Q: The target is the damage-inducible protein DinB from Desulfovibrionales: MTPTFATQARANAWANELLYAELTKLSPEQFAQPFGVNFGSILGLANHTILADQAWLQRLSGEGQPVTPDTFAAATDFAALRMMREAEDARIVAFADNLDPARLGEVLHYANLKGEPRSEPFALCLAHFFNHQTFHRGQMHALLGVLGFSPPDLDLIFYLAAQRASAS

The starting minibinder is: MKRFNEKFGSPEGLKLLLKVVAKKARELYEEYKENDELSLSEKRERIREEVFRYLRERYGEPGLALEAIVDSVVDLVVYGDH

In silico complex, binder last:
Amino acid sequence: MTPTFATQARANAWANELLYAELTKLSPEQFAQPFGVNFGSILGLANHTILADQAWLQRLSGEGQPVTPDTFAAATDFAALRMMREAEDARIVAFADNLDPARLGEVLHYANLKGEPRSEPFALCLAHFFNHQTFHRGQMHALLGVLGFSPPDLDLIFYLAAQRASAS
Amino acid sequence: MKRFNEKFGSPEGLKLLLKVVAKKARELYEEYKENDELSLSEKRERIREEVFRYLRERYGEPGLALEAIVDSVVDLVVYGDH
């Protein structure tokens, strides 16, 4: 059993729900506004995180076709991006709930986005998967602050607090 | 006339834009990756400028949202899986 990964998947979905609720307040201009950051904008980060999650989930599950910039269905429409994010978060939760713990000892073989073959410990790829979500979510959270918004705290410990409140 | 947005603004057009940008950015990255005098960030800026020049010459100026997508794809190619 891997309760840590199941909790991380749900915390990721919870954090994205809160983040995207805040993103509804942005004008289209703010959403696409360029900053001097990797992936350029909140719009760019939203597309990147969905693409990266789809790519990693395909690699980790071994199901479906590789996801690349050439095959990714990017969107500029916020409603479309929100639906894509929700769908991907549901897939991530389902993957984490069905993860066989024996896989944690395996080596994952995949091709990166440049087509180069890679072999990495499965457990580290899985850790990277959740770490990558947190890293870029932090970037979007910070940019909301730069734009003058007050986004909620998205850290894992606040998810745990929210779950305790719901359970009572 | 918004030539760029007419060509790339639909869902099918956006798929084409990603293919065009990814292909061009990969070609440019191959030219720069052997250059030890430029940081990765400096290579990214040069590649970004050349991609936008390439697009503007052929299709005109992108709108803000499509420009944001182009930036995102360039960064994905240059920084790879991170």

A: All structures and binding effects discussed here are computed predictions, not measurements.

Q: The first step puts arginine in place of the binder's Tyr29, which hydrogen-bonds to target Lys114, and threonine in place of Ala68, which rests on target Leu43. Is predicted binding better, or not?

A: It's worse, and the starting sequence remains the working design. The variant has no reliably modelled binding position, so contacts cannot explain the loss.

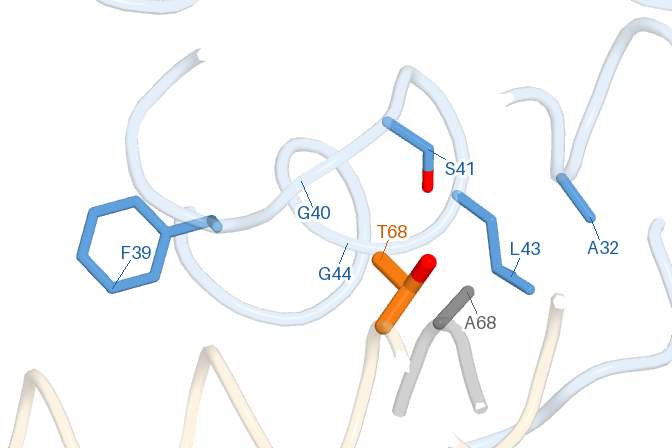
Threonine in place of Ala68 near target Leu43 and Gly44, with the old side chain gray, the new one orange and target residues blue. The close-ups each come from a single predicted structure, whose polar contacts are dashed; only those that persist from model to model count as bonds in the text.

Q: Ala65 touches target Thr76, and Ile69 touches target Asn47 and Thr76. Do glycine in place of Ala65 and arginine in place of Ile69 improve recognition?

A: No, predicted recognition worsens, and the binder's placement is uncertain. Glycine may loosen the helix, or arginine may fit poorly.

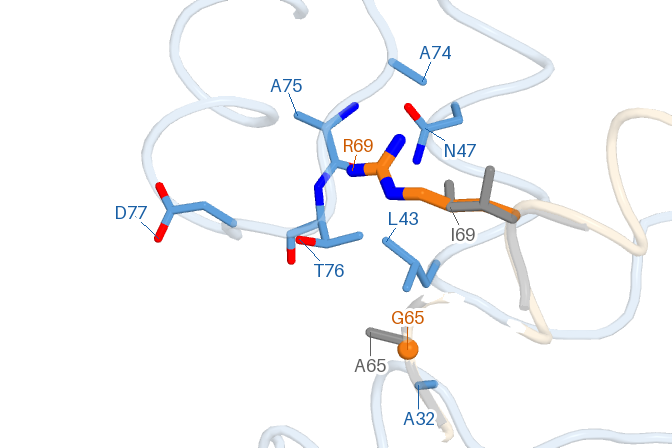
Glycine in place of Ala65 and arginine in place of Ile69, overlaid on the earlier pose near target Asn47 and Thr76.

Q: Leu76 lies against target Leu51, Pro69 and Leu113. Does phenylalanine in its place sacrifice binding strength?

A: No, predicted strength is preserved. The ring also reaches target His48 and Ala52, with no evident benefit, so leucine stays.

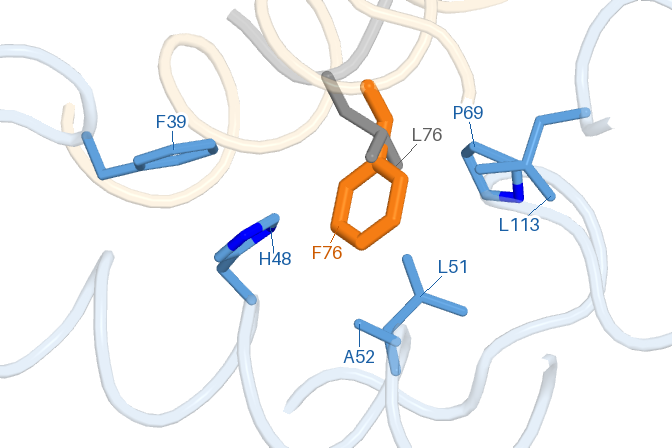
Phenylalanine in place of Leu76, among target His48, Leu51, Ala52 and Pro69.

Q: Suppose threonine were in place of Ile69, beside target Asn47 and Thr76, and serine in place of Asp81, which pairs with target Arg59 and touches Leu113. Would this be a poorer binder?

A: Yes, it is predicted to be poorer, with no dependable bound arrangement. Losing the salt bridge could matter, as could shrinking the hydrophobic side chain.

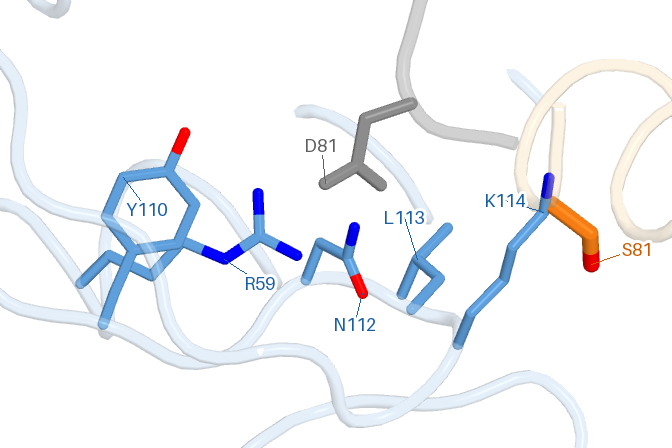
Serine in place of Asp81, overlaid on the earlier pose near target Arg59 and Leu113.

Q: Next come arginine in place of Lys19, which touches target Asp70; tyrosine in place of Leu76, by target Leu51; and aspartate in place of Gly80, which grazes target Lys114. Is binding better?

A: It's about unchanged in the prediction, so none is kept. Arg19 retains the contact, Tyr76 reaches target Phe39 and His48, and Asp80 forms a salt bridge with target Lys114. Tyr29 loses its hydrogen bond to that lysine, perhaps offsetting the gains.

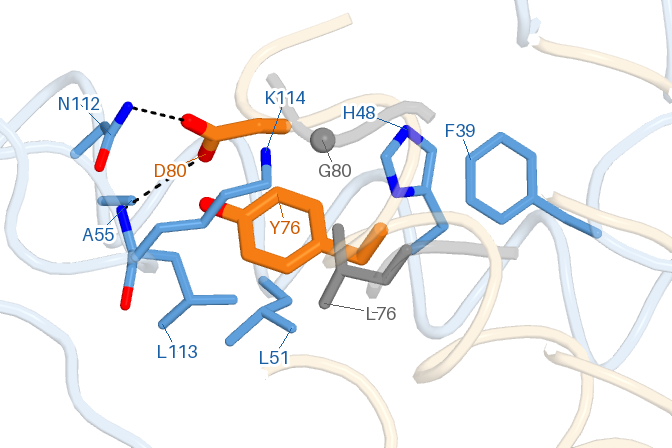
Tyrosine in place of Leu76 and aspartate in place of Gly80, with target Phe39, His48 and Lys114.

Q: Leu64 meets target Glu29 and Ala32, Leu76 meets target Leu51, and His82 only brushes target His128 and His132. Do methionine, valine and asparagine in their respective places improve recognition?

A: No, predicted recognition is essentially unaffected, and the working design stands. Met64 keeps the same partners, Val76 trades target Leu51 for Phe39, and Asn82 makes no lasting contact, which suggests an even exchange.

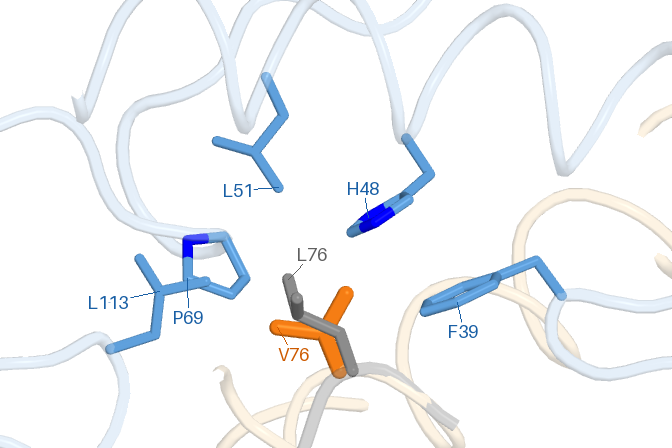
Valine in place of Leu76, with target Phe39, Leu51 and Pro69.

Q: Does glutamate in place of Ala65, next to target Thr76, sacrifice strength?

A: No, predicted strength improves, and Glu65 joins the working design. It touches target Leu43 as well as Thr76. No salt bridge appears, so its longer reach may be what helps.

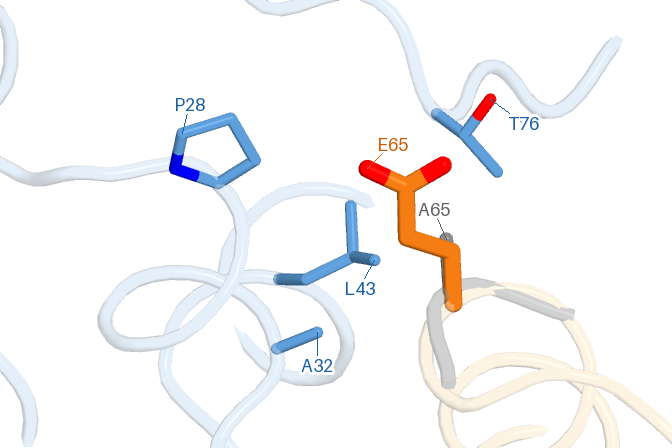
Glutamate in place of Ala65, near target Leu43 and Thr76.

Q: Suppose the only new mutation were valine in place of Leu76, which contacts target Leu51, Pro69 and Leu113. Would the binder be poorer?

A: No, it is modelled as about equally good, and leucine stays. Valine gives up target Leu51 but picks up Phe39 and His48, which may compensate.

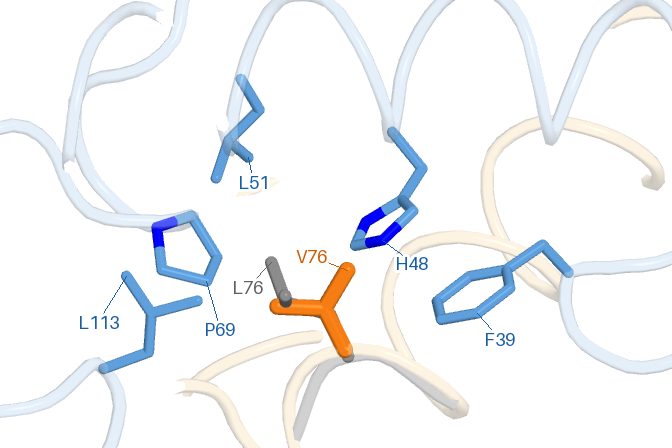
Valine in place of Leu76, among target Phe39, His48, Pro69 and Leu113.

Q: Binder Ser41 has no stable target contact, while Ser72 hydrogen-bonds to the backbone of target Gly44. Is binding better with tyrosine in place of Ser41 and valine in place of Ser72?

A: Far better, the prediction says, and both are carried forward. Val72 nestles against target Gly44 and Phe72, while Tyr41 finds no steady partner. A nonpolar side chain plausibly suits this partly aromatic patch, though the two mutations' effects are not separated.

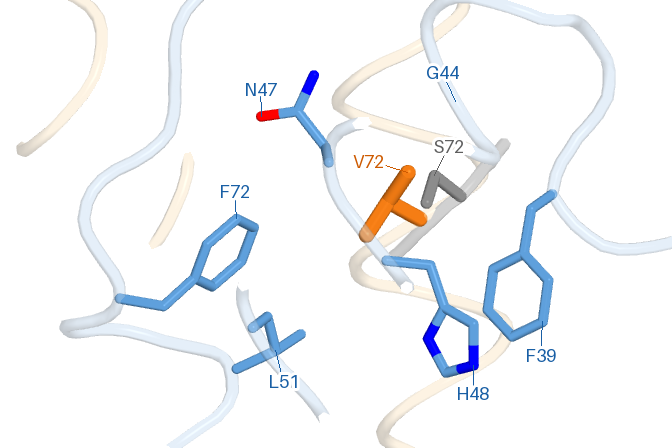
Valine in place of Ser72, with target Phe39, Gly44 and Phe72.

Q: Leu18 touches target Asp70, Phe72 and Ala74; Leu76 touches target Leu51, Pro69 and Phe72; and Val77 touches target Pro69. Do glutamine in place of Leu18, tryptophan in place of Leu76 and isoleucine in place of Val77 improve recognition?

A: Yes, predicted recognition improves, and all three are kept. Gln18 hydrogen-bonds to the target backbone at Pro69, Phe72 and Ala74. Trp76 adds target Phe39, Asn47 and His48, hydrogen-bonding to the histidine, and Ile77 stays on target Pro69. Both the polar bonds and the broader packing may contribute.

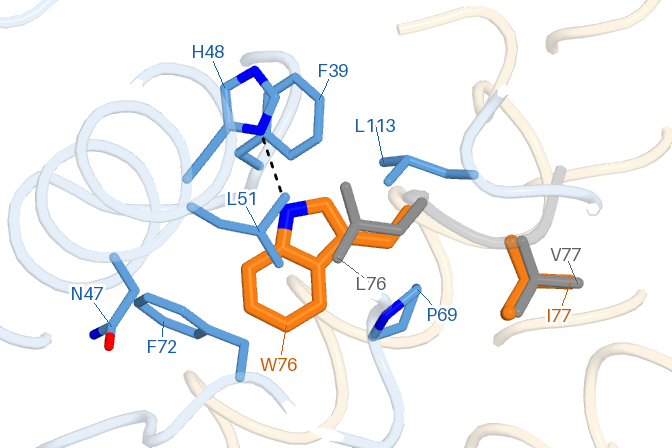
Tryptophan in place of Leu76 and isoleucine in place of Val77, with target Phe39, His48 and Pro69.

Q: Leu64 sits on target Glu29 and Ala32, and Val72 now on target Phe39 and Gly44. Do serine in place of Leu64 and glutamate in place of Val72 sacrifice strength?

A: Yes, predicted strength drops. Ser64 keeps only target Ala32. Glu72 hydrogen-bonds to target His48 but brings a charge among target Phe39, Leu51 and Phe72, where shedding water is probably costly. Binder Asp75 also loses its hydrogen bond to the target.

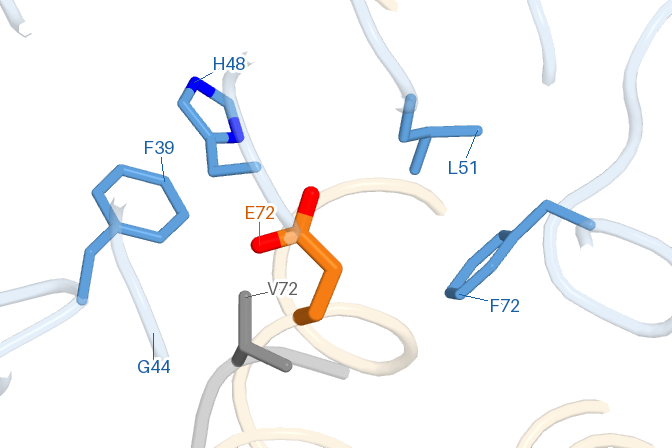
Glutamate in place of Val72, among target Phe39, His48, Leu51 and Phe72.

Q: Suppose leucine were back in place of Gln18, which bonds to the target backbone at Pro69, Phe72 and Ala74. Would the binder be poorer?

A: Yes, poorer by prediction, so glutamine stays. Leucine touches target Phe72 and Ala74, but its side chain cannot hydrogen-bond. This lone mutation suggests that the amide's bonds to the target loop matter.

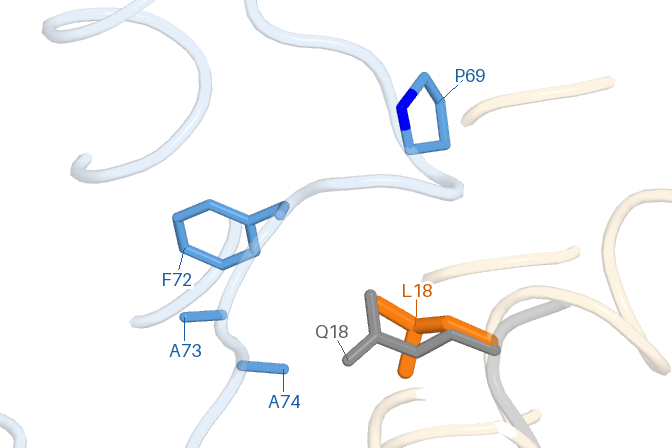
Leucine in place of Gln18, beside target Pro69, Phe72 and Ala74.

Q: Leu14 touches target Ala75. Asp81 now bonds to target Asn112 and pairs with Arg118, close to the like-charged Glu116. Is binding better with alanine in place of Leu14 and glycine in place of Asp81?

A: No, it's predicted to be worse. Neither smaller residue holds a target contact, so lost packing, lost polar bonds or both are likely responsible.

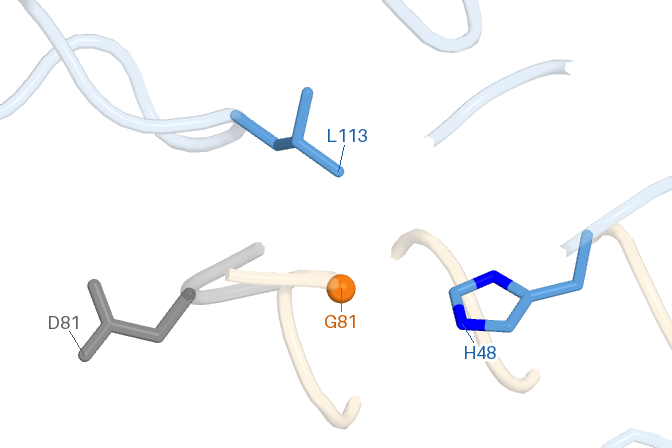
Glycine in place of Asp81 near target His48 and Leu113, with the old binder overlaid on the new pose.

Q: Trp76 spans the target pocket around His48, and Gly80 bonds backbone to backbone with target Leu113. Do isoleucine in place of Trp76 and threonine in place of Gly80 improve recognition?

A: No, predicted recognition becomes far worse. Ile76 reaches only target Leu51, Pro69 and Leu113, and Thr80 merely skims target Lys114. The hydrogen bonds at both positions vanish, and threonine may resist a loop shape that glycine allows.

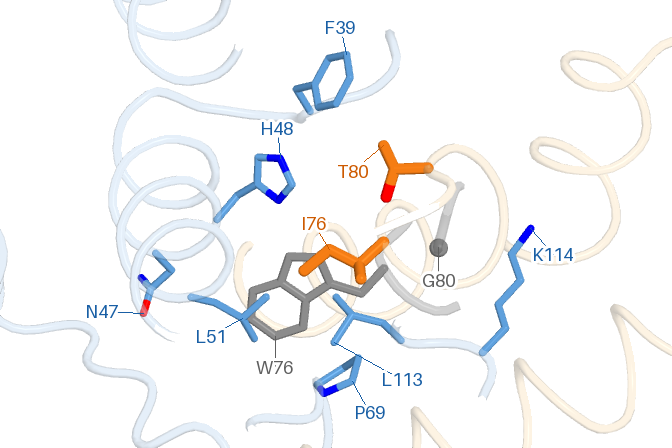
Isoleucine in place of Trp76 and threonine in place of Gly80, with target His48, Leu113 and Lys114.

Q: Does valine in place of Trp76, alone in that same pocket, sacrifice strength?

A: Yes, computed strength falls, and tryptophan stays. Valine touches only target Pro69 and Leu113. Since valine and phenylalanine each match leucine in earlier designs, tryptophan's advantage may lie in its particular reach and its hydrogen bond to target His48.

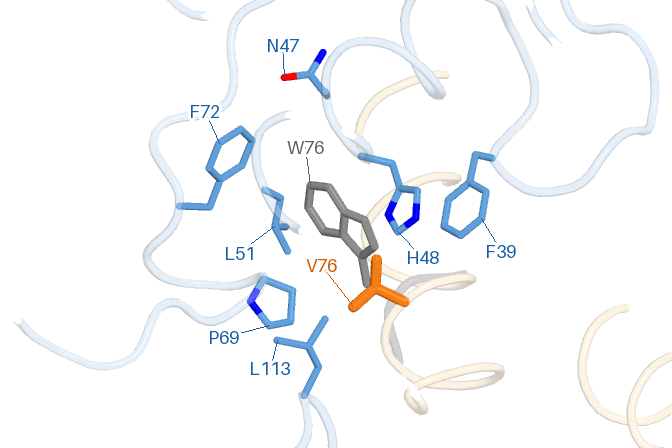
Valine in place of Trp76, with target His48, Pro69 and Leu113.

Q: Tyr79 hardly reaches target Asn38, while His82 hydrogen-bonds to target His48 and His132 and, through its backbone, to Arg59 and Leu113. Suppose leucine were in place of Tyr79 and arginine in place of His82. Would the binder be poorer?

A: No, it is predicted to be better, and both enter the working design. Leu79 settles against target Asn38, and Arg82 makes backbone hydrogen bonds with target His132 and His136, despite the nearby positive charge of target Lys114. Elsewhere, Tyr41 bonds to target Asn38, Arg44 bonds to the backbone of target Val37, and Asp81 pairs with target Arg59 again. The gain may come from this wider rearrangement.

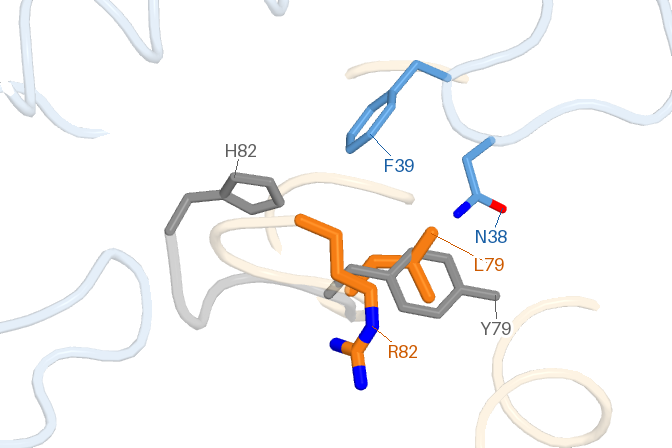
Leucine in place of Tyr79 and arginine in place of His82, with target Asn38 and Phe39 and the old binder overlaid on the new pose.

Q: Tyr41 hydrogen-bonds to target Asn38, and Asp75 to the backbone of target Phe39. Is binding better with phenylalanine in place of Tyr41 and glutamate in place of Asp75?

A: No, modelled binding is worse, and neither is kept. Phe41, lacking the hydroxyl, loses its contact, and Glu75 bonds to target Asn38 instead of the backbone. Arg44 and Leu79 also lose their contacts, suggesting that this network depends on precise geometry.

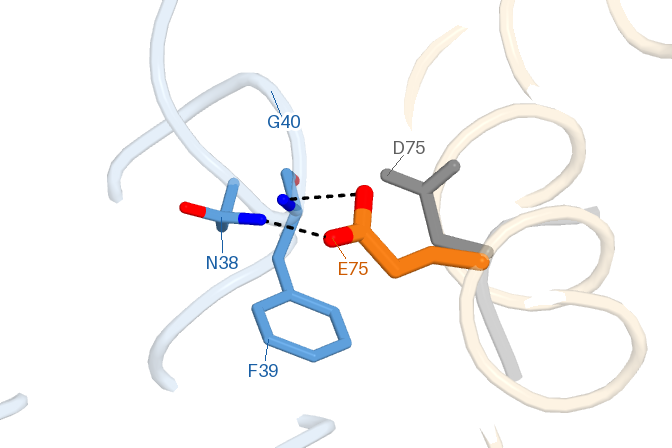
Glutamate in place of Asp75, beside target Asn38, Phe39 and Gly40.

Q: Which design is best overall?

A: The working design that takes up Leu79 and Arg82 is predicted to bind far better than the start. It also carries Gln18, Tyr41, Glu65, Val72, Trp76 and Ile77: MKRFNEKFGSPEGLKLLQKVVAKKARELYEEYKENDELSLYEKRERIREEVFRYLRERYGEPGLELEAIVDVVVDWIVLGDR

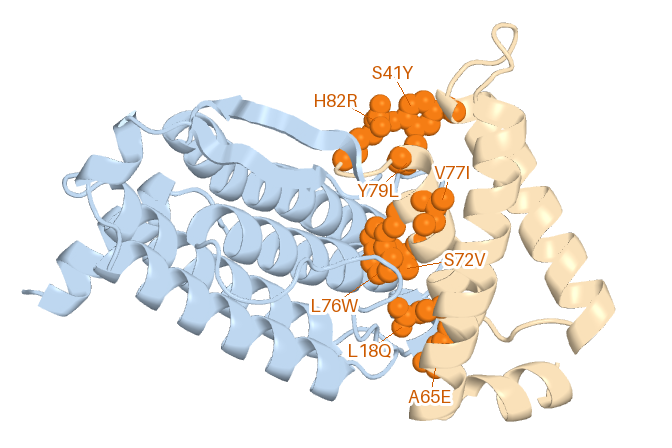
The whole final complex, with the target pale blue, the binder pale orange and side chains that differ from the start as orange spheres.

Q: What does this target want from a binder?

A: The predictions favor tryptophan at binder position 76, filling the pocket around target His48; glutamine at 18, bonding to the target's loop backbone; and glutamate over alanine at 65, beside target Thr76. Single mutations support each of these.

Combined mutations give less direct support to a small nonpolar residue at 72, to Tyr41, Asp75 and Leu79 around target Asn38 and Phe39, and to a tail carrying Asp81 and Arg82. They also argue for keeping hydrophobic bulk at 14 and 69.

The predictions disfavor trading Trp76 for a smaller branched side chain or Gln18 for leucine. Less certainly, they warn against a negative charge at 72, removing the charge at 81, and even conservative swaps around target Asn38.